Tuning a nanobody against a DUF3006 protein

The target was a DUF3006 domain-containing protein from Bacillaceae, possibly just one domain of it. Its site combined a short helix, the following loop and a strand.

Target sequence: MSSDGKYTVDQFEGDYAVLLFRPDESIVVNVKKQELPPTVKEGDILHVSFNSQNAVTSAVILEDETKSARKTAEDLIKKLRNK

Starting nanobody, 126 residues: QVQLQESGGGLVQAGGSLRLSCAASERIISENPMGWFRQGPGKEREFAAAISVNGSWTYYADSVKGRFTISRDNDKNTVYLQMNSLKPDDTAVYYCAAYDLSSDDWGVGPSSFAYWGQGTQVTVSS

This is the structural model for those sequences.
Amino acid sequence: MSSDGKYTVDQFEGDYAVLLFRPDESIVVNVKKQELPPTVKEGDILHVSFNSQNAVTSAVILEDETKSARKTAEDLIKKLRNK
Amino acid sequence: QVQLQESGGGLVQAGGSLRLSCAASERIISENPMGWFRQGPGKEREFAAAISVNGSWTYYADSVKGRFTISRDNDKNTVYLQMNSLKPDDTAVYYCAAYDLSSDDWGVGPSSFAYWGQGTQVTVSS
């Protein structure tokens, strides 16, 4: 049974999105694209909820957290370039 | 013969509310994510809102977010658009549309949608 919580969109494979559970990225969940908002992109952070049959019951893009994660990655790249 | 049919349009004063309905065959609504578009005078048809098959997500254009609510009742084969705090700029023909799940074009543009209603006029007076 998939856990409710925060996921990162890792990639798209055919009709599916590959989601990584943020508390433990070894946990991978595949969902159909139409189960996610139509503007979802790789690297987006989502809050996803599931029912007992692992169907998505809620999926919300966390825009502020997505922006912060991208900013953090950009800042790390700048640090690596300055070394 | 399967068609999407909008209703609930009309004339309303600024600040008012309207609820639009869209009815369709059970196959179209129960099987597909649905959306609402609108086209104001002299403007391109623009995306307003969309909802997944089971309501697990909704998505809104920035111009309507917080004021419009999309919902669906699959038992009645109906999708709704509740429009609150209406402004004169909301004046448009509103179209109900069904996503094309067979298309590779997954998004909020018109090319992502397979079936369209004939539209219902909403006019917001100042």

Numbering runs sequentially along each chain rather than by an antibody scheme. On the target, the helix supplied Lys33 to Glu35, the loop Leu36 to Thr39, and the strand Thr57 to Ala59, with Val56 and Asp15 nearby. All structures and binding changes here were computed, not measured. Each mutant was compared with the working design, the best so far.

The p.Val108Thr mutant altered a CDR3 valine resting on target Pro38. It was predicted to be neither stronger nor weaker, so valine stayed. Threonine kept the contact, probably because it has much the same branched shape.

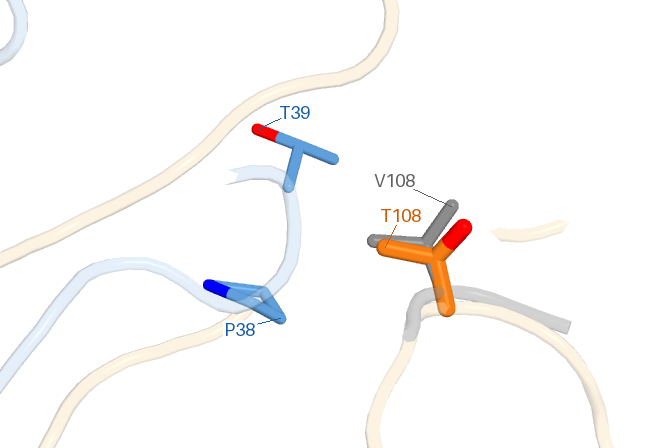
The p.Val108Thr swap by target Pro38 and Thr39, with the old side chain gray, the new one orange and target residues blue. Here and below, any dashes link polar atoms that lie close in one sampled model; only those that persist from model to model count as bonds in the text.

In CDR2, p.Ser52Tyr replaced a serine that grazed target Gln34. With it in place, the modelled binder fell far below the working design. Tyrosine lay against target Gln34 and Glu35, but binder Ser56 lost touch with target Ser58, suggesting that the ring displaced the loop.

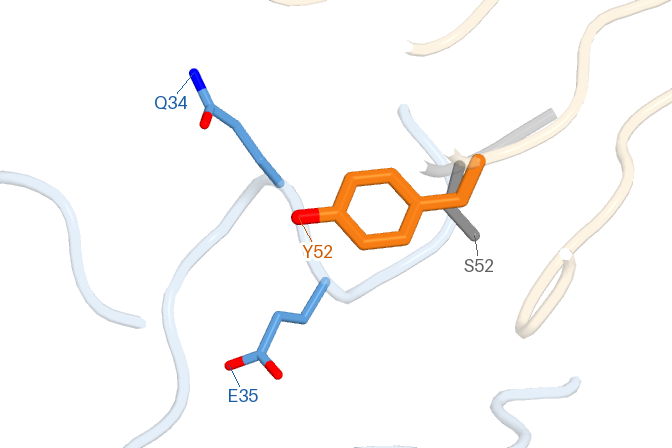
The p.Ser52Tyr swap by target Gln34 and Glu35.

The p.Tyr59Thr swap removed a CDR2 ring lying across target Pro38 and Thr39. Engagement was predicted to be enhanced, and this became the working design. Threonine touched only Pro38. The contacts alone did not explain the gain, though a compact side chain may sit more easily here.

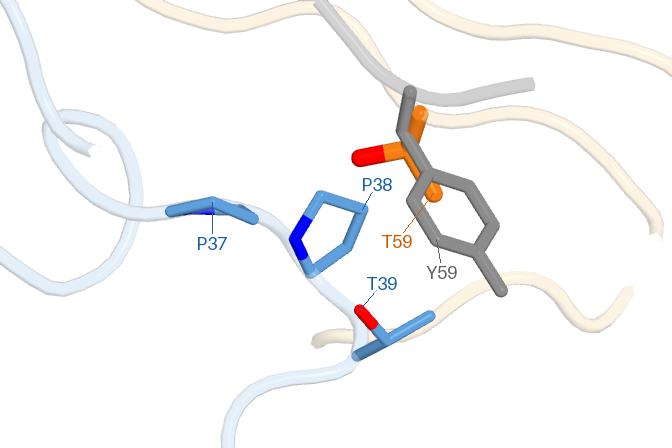
The p.Tyr59Thr swap by target Pro37, Pro38 and Thr39.

Next, p.Gly107Ile added a side chain where CDR3 just brushed target Pro38. The computed effect on binding was strongly unfavorable. The mutant could not be placed reliably on the target. Glycine allows close approach and unusual backbone angles, and isoleucine may have denied either.

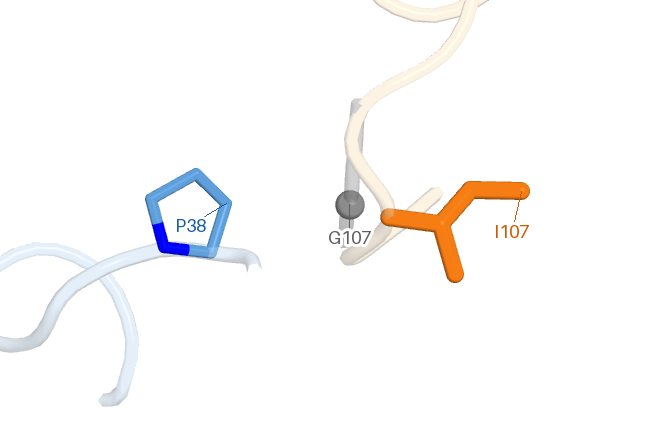
The p.Gly107Ile swap by target Pro38.

The p.Leu101Tyr swap enlarged a CDR3 residue in contact with target Gln34. The upshot was much poorer predicted binding. Tyrosine still met Gln34, and binder Val108 reached target Thr39, but binder Thr59 left target Pro38 and binder Trp106 left Gln34. The extra bulk probably pushed the surfaces out of register.

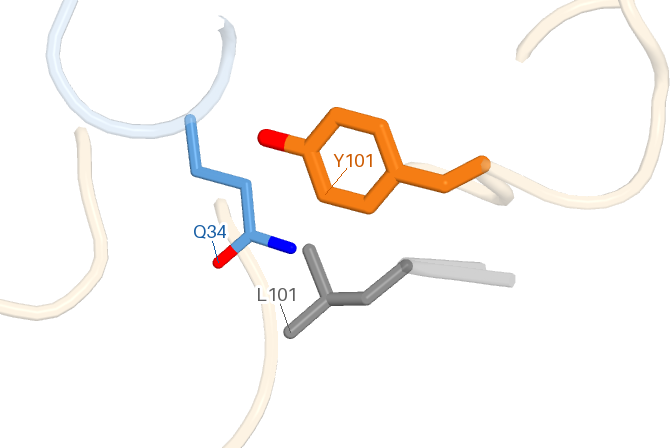
The p.Leu101Tyr swap by target Gln34.

With p.Leu101Ser, the same leucine against target Gln34 gave way to a small polar residue. Predicted binding went up, and the swap joined Thr59 in the working design. Serine only skimmed Gln34, but binder Pro33 now leaned on that glutamine and the backbone of binder Asp100 hydrogen-bonded to it. Binder Trp106 also gained a hydrogen bond to the backbone of target Leu36. Removing bulk apparently let the neighbors settle closer.

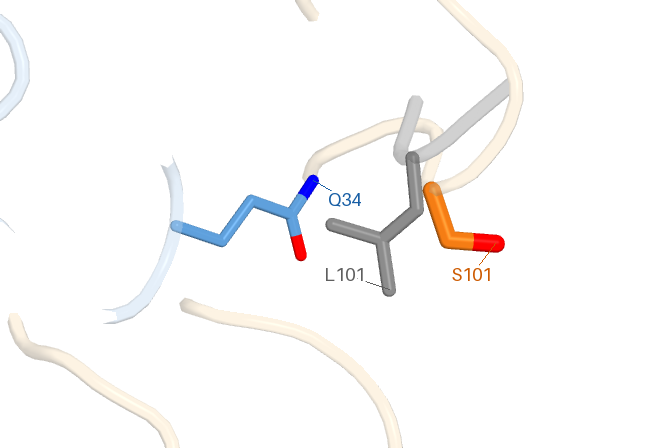
The p.Leu101Ser swap by target Gln34.

The p.Thr59Trp mutant put an indole in place of the threonine touching target Pro38. It was predicted to be by far the weaker binder. No trustworthy complex emerged. With threonine ahead of tyrosine and tryptophan well behind, the position seemed to prefer less bulk.

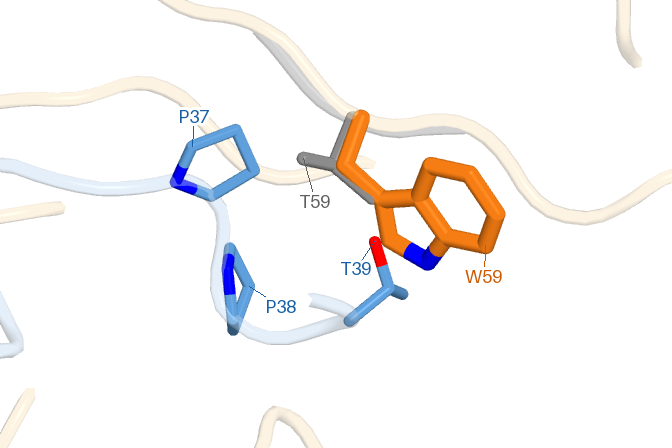
The p.Thr59Trp swap, laid onto the earlier design's pose, by target Pro37, Pro38 and Thr39.

The p.Trp57Gly swap removed a CDR2 tryptophan that covered target Glu35 through Pro38 and hydrogen-bonded to the backbone of Gln34 and Leu36. Without it, the binder appeared in the model to underperform the working design badly. Its placement became uncertain, plausibly because glycine offers nothing to replace that broad ring surface.

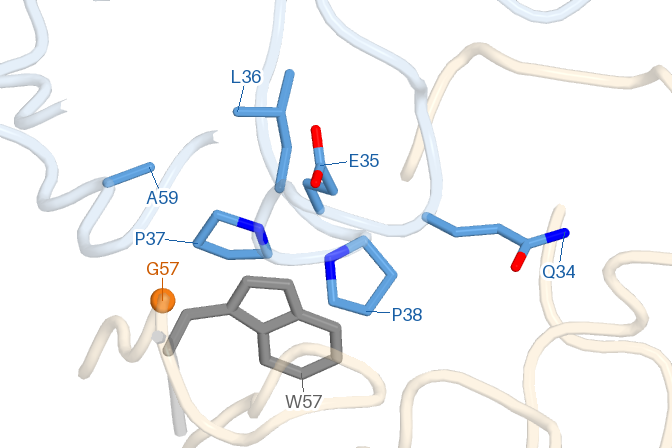
The p.Trp57Gly swap by target Gln34 through Pro38 and Ala59.

In CDR1, p.Pro33Ile changed the proline resting against target Gln34. Engagement was expected to be severely impaired. Isoleucine kept that contact, and binder Lys65 formed a salt bridge with target Glu63. However, binder Asp100 lost its hydrogen bond to Gln34, and binder Trp106 lost those to the backbone of target Lys33 and Leu36. The compact, rigid proline may have helped keep CDR3 seated.

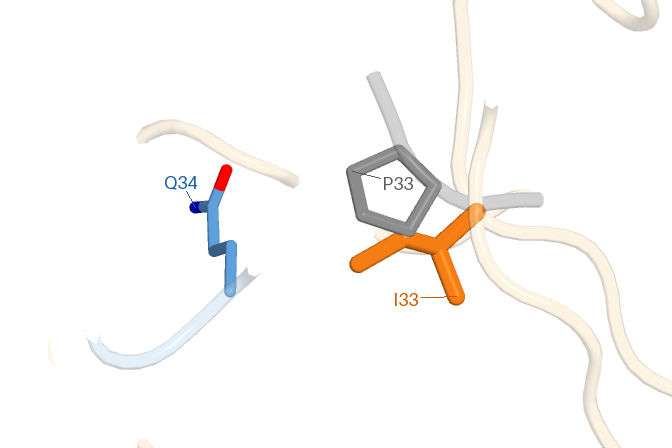
The p.Pro33Ile swap by target Gln34.

The p.Ser56Tyr swap concerned a CDR2 serine that lay against target Val56 and Thr57 and shared a backbone hydrogen bond with target Ala59. Its predicted effect was highly unfavorable, and no dependable binding arrangement was found. Backbone pairing needs the chains close together, which a large ring could prevent.

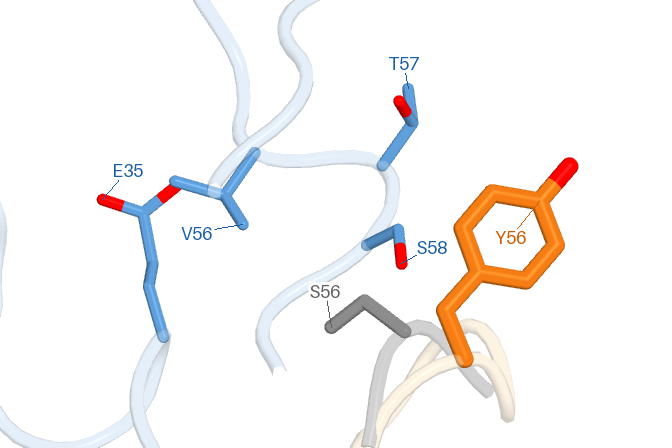
The p.Ser56Tyr swap, laid onto the earlier design's pose, by target Glu35, Val56, Thr57 and Ser58.

Then p.Ser52Tyr was tried again, now alongside Thr59 and Ser101, with the serine still only grazing target Gln34. The result was far poorer computed binding. This time the complex could not be modelled with confidence, so the intervening swaps had seemingly made no room for the ring.

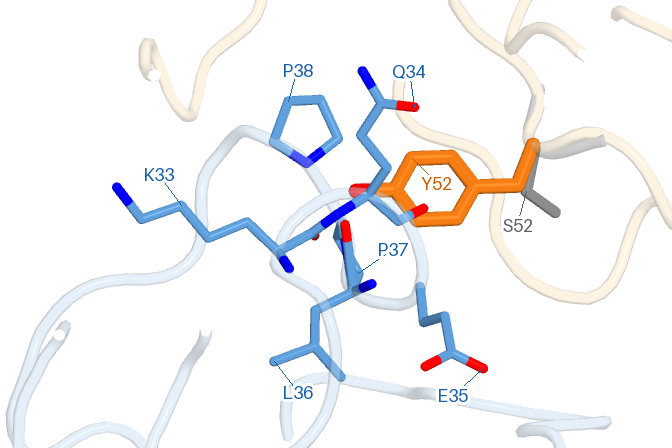
The p.Ser52Tyr swap, laid onto the earlier design's pose, by target Lys33 through Pro38.

In CDR3, p.Tyr99Trp enlarged a ring that lightly touched target Gln34 and Pro38. Predicted binding went down sharply. Tryptophan pressed on Pro38, but the backbone hydrogen bond from binder Asp100 to Gln34 disappeared. Accommodating the indole probably shifted the adjacent backbone.

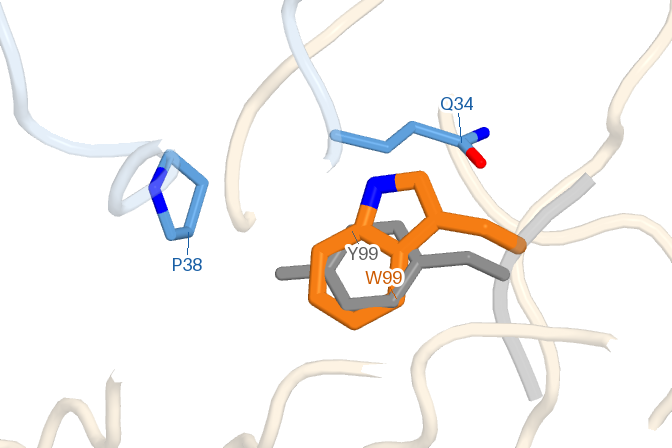
The p.Tyr99Trp swap by target Gln34 and Pro38.

The p.Trp106Glu mutant replaced the CDR3 tryptophan that lay against target Lys33, Gln34 and Pro38 and hydrogen-bonded to the backbone of Lys33 and Leu36. It was computed to be much weaker than the working design, and had no convincing position on the target. Despite the nearby lysine, a carboxylate presumably could not stand in for a large ring with a hydrogen-bond donor.

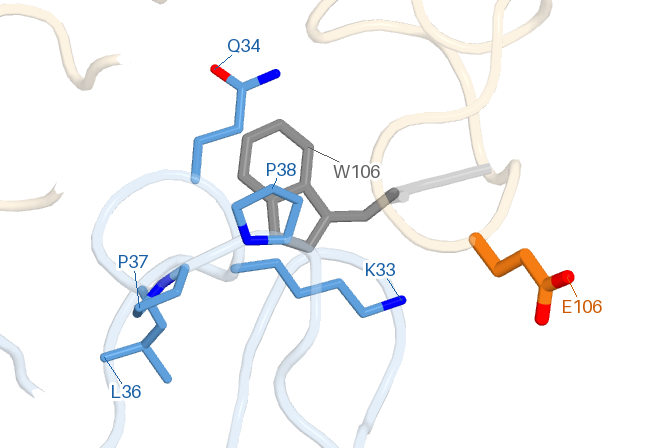
The p.Trp106Glu swap, laid onto the earlier design's pose, by target Lys33, Gln34, Leu36 and Pro38.

With p.Trp57Tyr, a smaller aromatic replaced the tryptophan spanning target Gln34 through Pro38. The modelled binder trailed the working design by a wide margin, and its docking was unresolved. Taken with the glycine mutant, this suggested that the site needs the indole's particular size and hydrogen-bonding geometry.

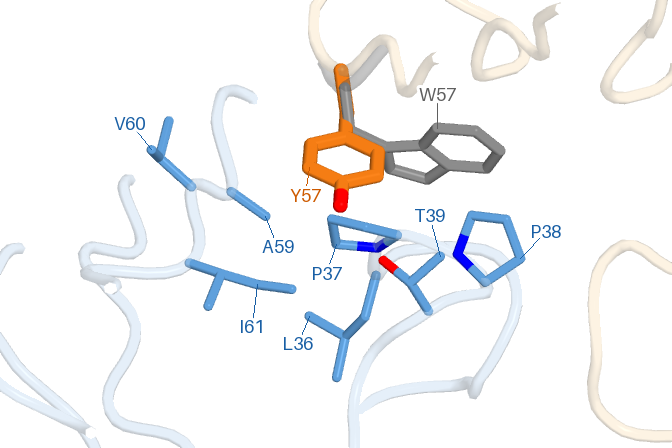
The p.Trp57Tyr swap, laid onto the earlier design's pose, by target Leu36 through Thr39 and Ala59 through Ile61.

The p.Ser56Glu swap put a longer, charged side chain on the serine that sat against target Val56 and Thr57 and paired with Ala59. Engagement was predicted to suffer greatly, and no reliable complex resulted. Repulsion from target Glu35 might have contributed, but since neutral tyrosine also fared badly, size was the simpler explanation.

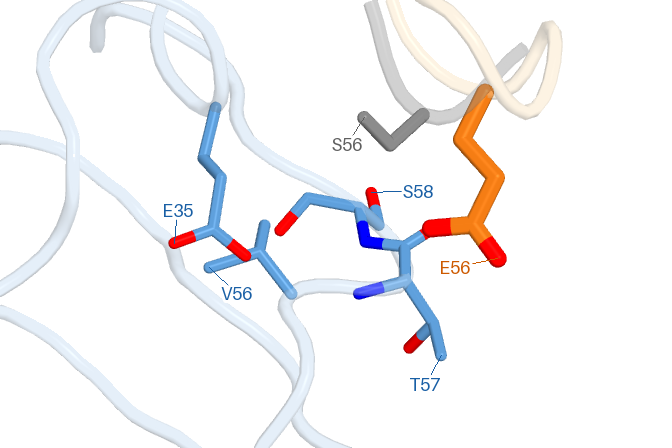
The p.Ser56Glu swap, laid onto the earlier design's pose, by target Glu35, Val56, Thr57 and Ser58.

The p.Ser52Asn swap put an amide on the serine that skirted target Gln34. The computed effect was very unfavorable, with the binder's placement left in doubt. Asparagine is only modestly larger than serine, so this and the tyrosine mutants pointed to very little spare room.

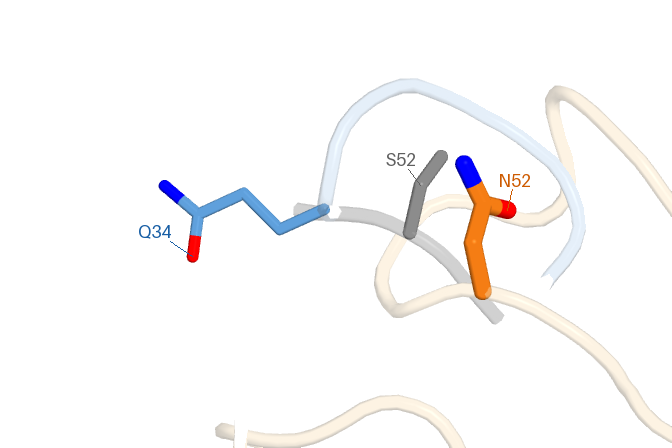
The p.Ser52Asn swap by target Gln34.

The best design overall was p.Tyr59Thr/p.Leu101Ser, predicted to bind better than the starting nanobody. Its modelled interface was moderately confident, and it left binder Asp104 near the like-charged target Asp15.

Final sequence: QVQLQESGGGLVQAGGSLRLSCAASERIISENPMGWFRQGPGKEREFAAAISVNGSWTTYADSVKGRFTISRDNDKNTVYLQMNSLKPDDTAVYYCAAYDSSSDDWGVGPSSFAYWGQGTQVTVSS

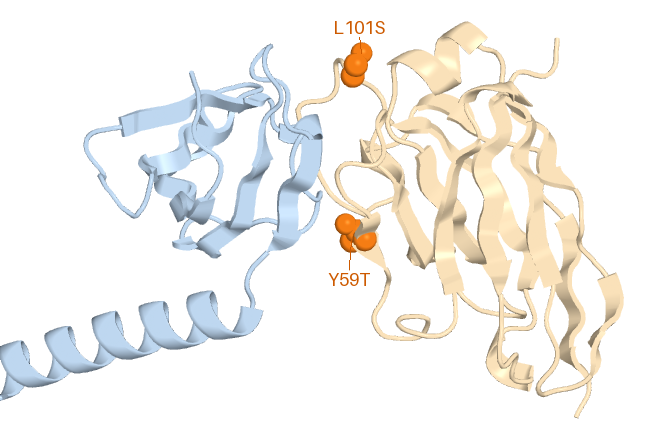
The final complex, with the target pale blue, the binder pale orange and the side chains that differ from the start as orange spheres.

For this target, the predictions favored tryptophans at binder positions 57 and 106, covering the stretch from target Lys33 to Pro38 and hydrogen-bonding to its backbone. Along the target strand, they favored a small serine at binder 56, paired with target Ala59. Binder Asn54 bonded to the backbone of target Val56, though it was never varied.

Around those anchors, the predictions favored compact side chains. Near target Gln34, that meant binder Pro33, Ser52 and Ser101, with the Asp100 backbone free to reach the glutamine. Near target Pro38, it meant binder Thr59, Gly107 and either valine or threonine at 108. They argued against replacing either tryptophan or adding bulk at binder positions 33, 52, 56, 59, 99, 101 or 107, even where a larger residue made a new contact of its own.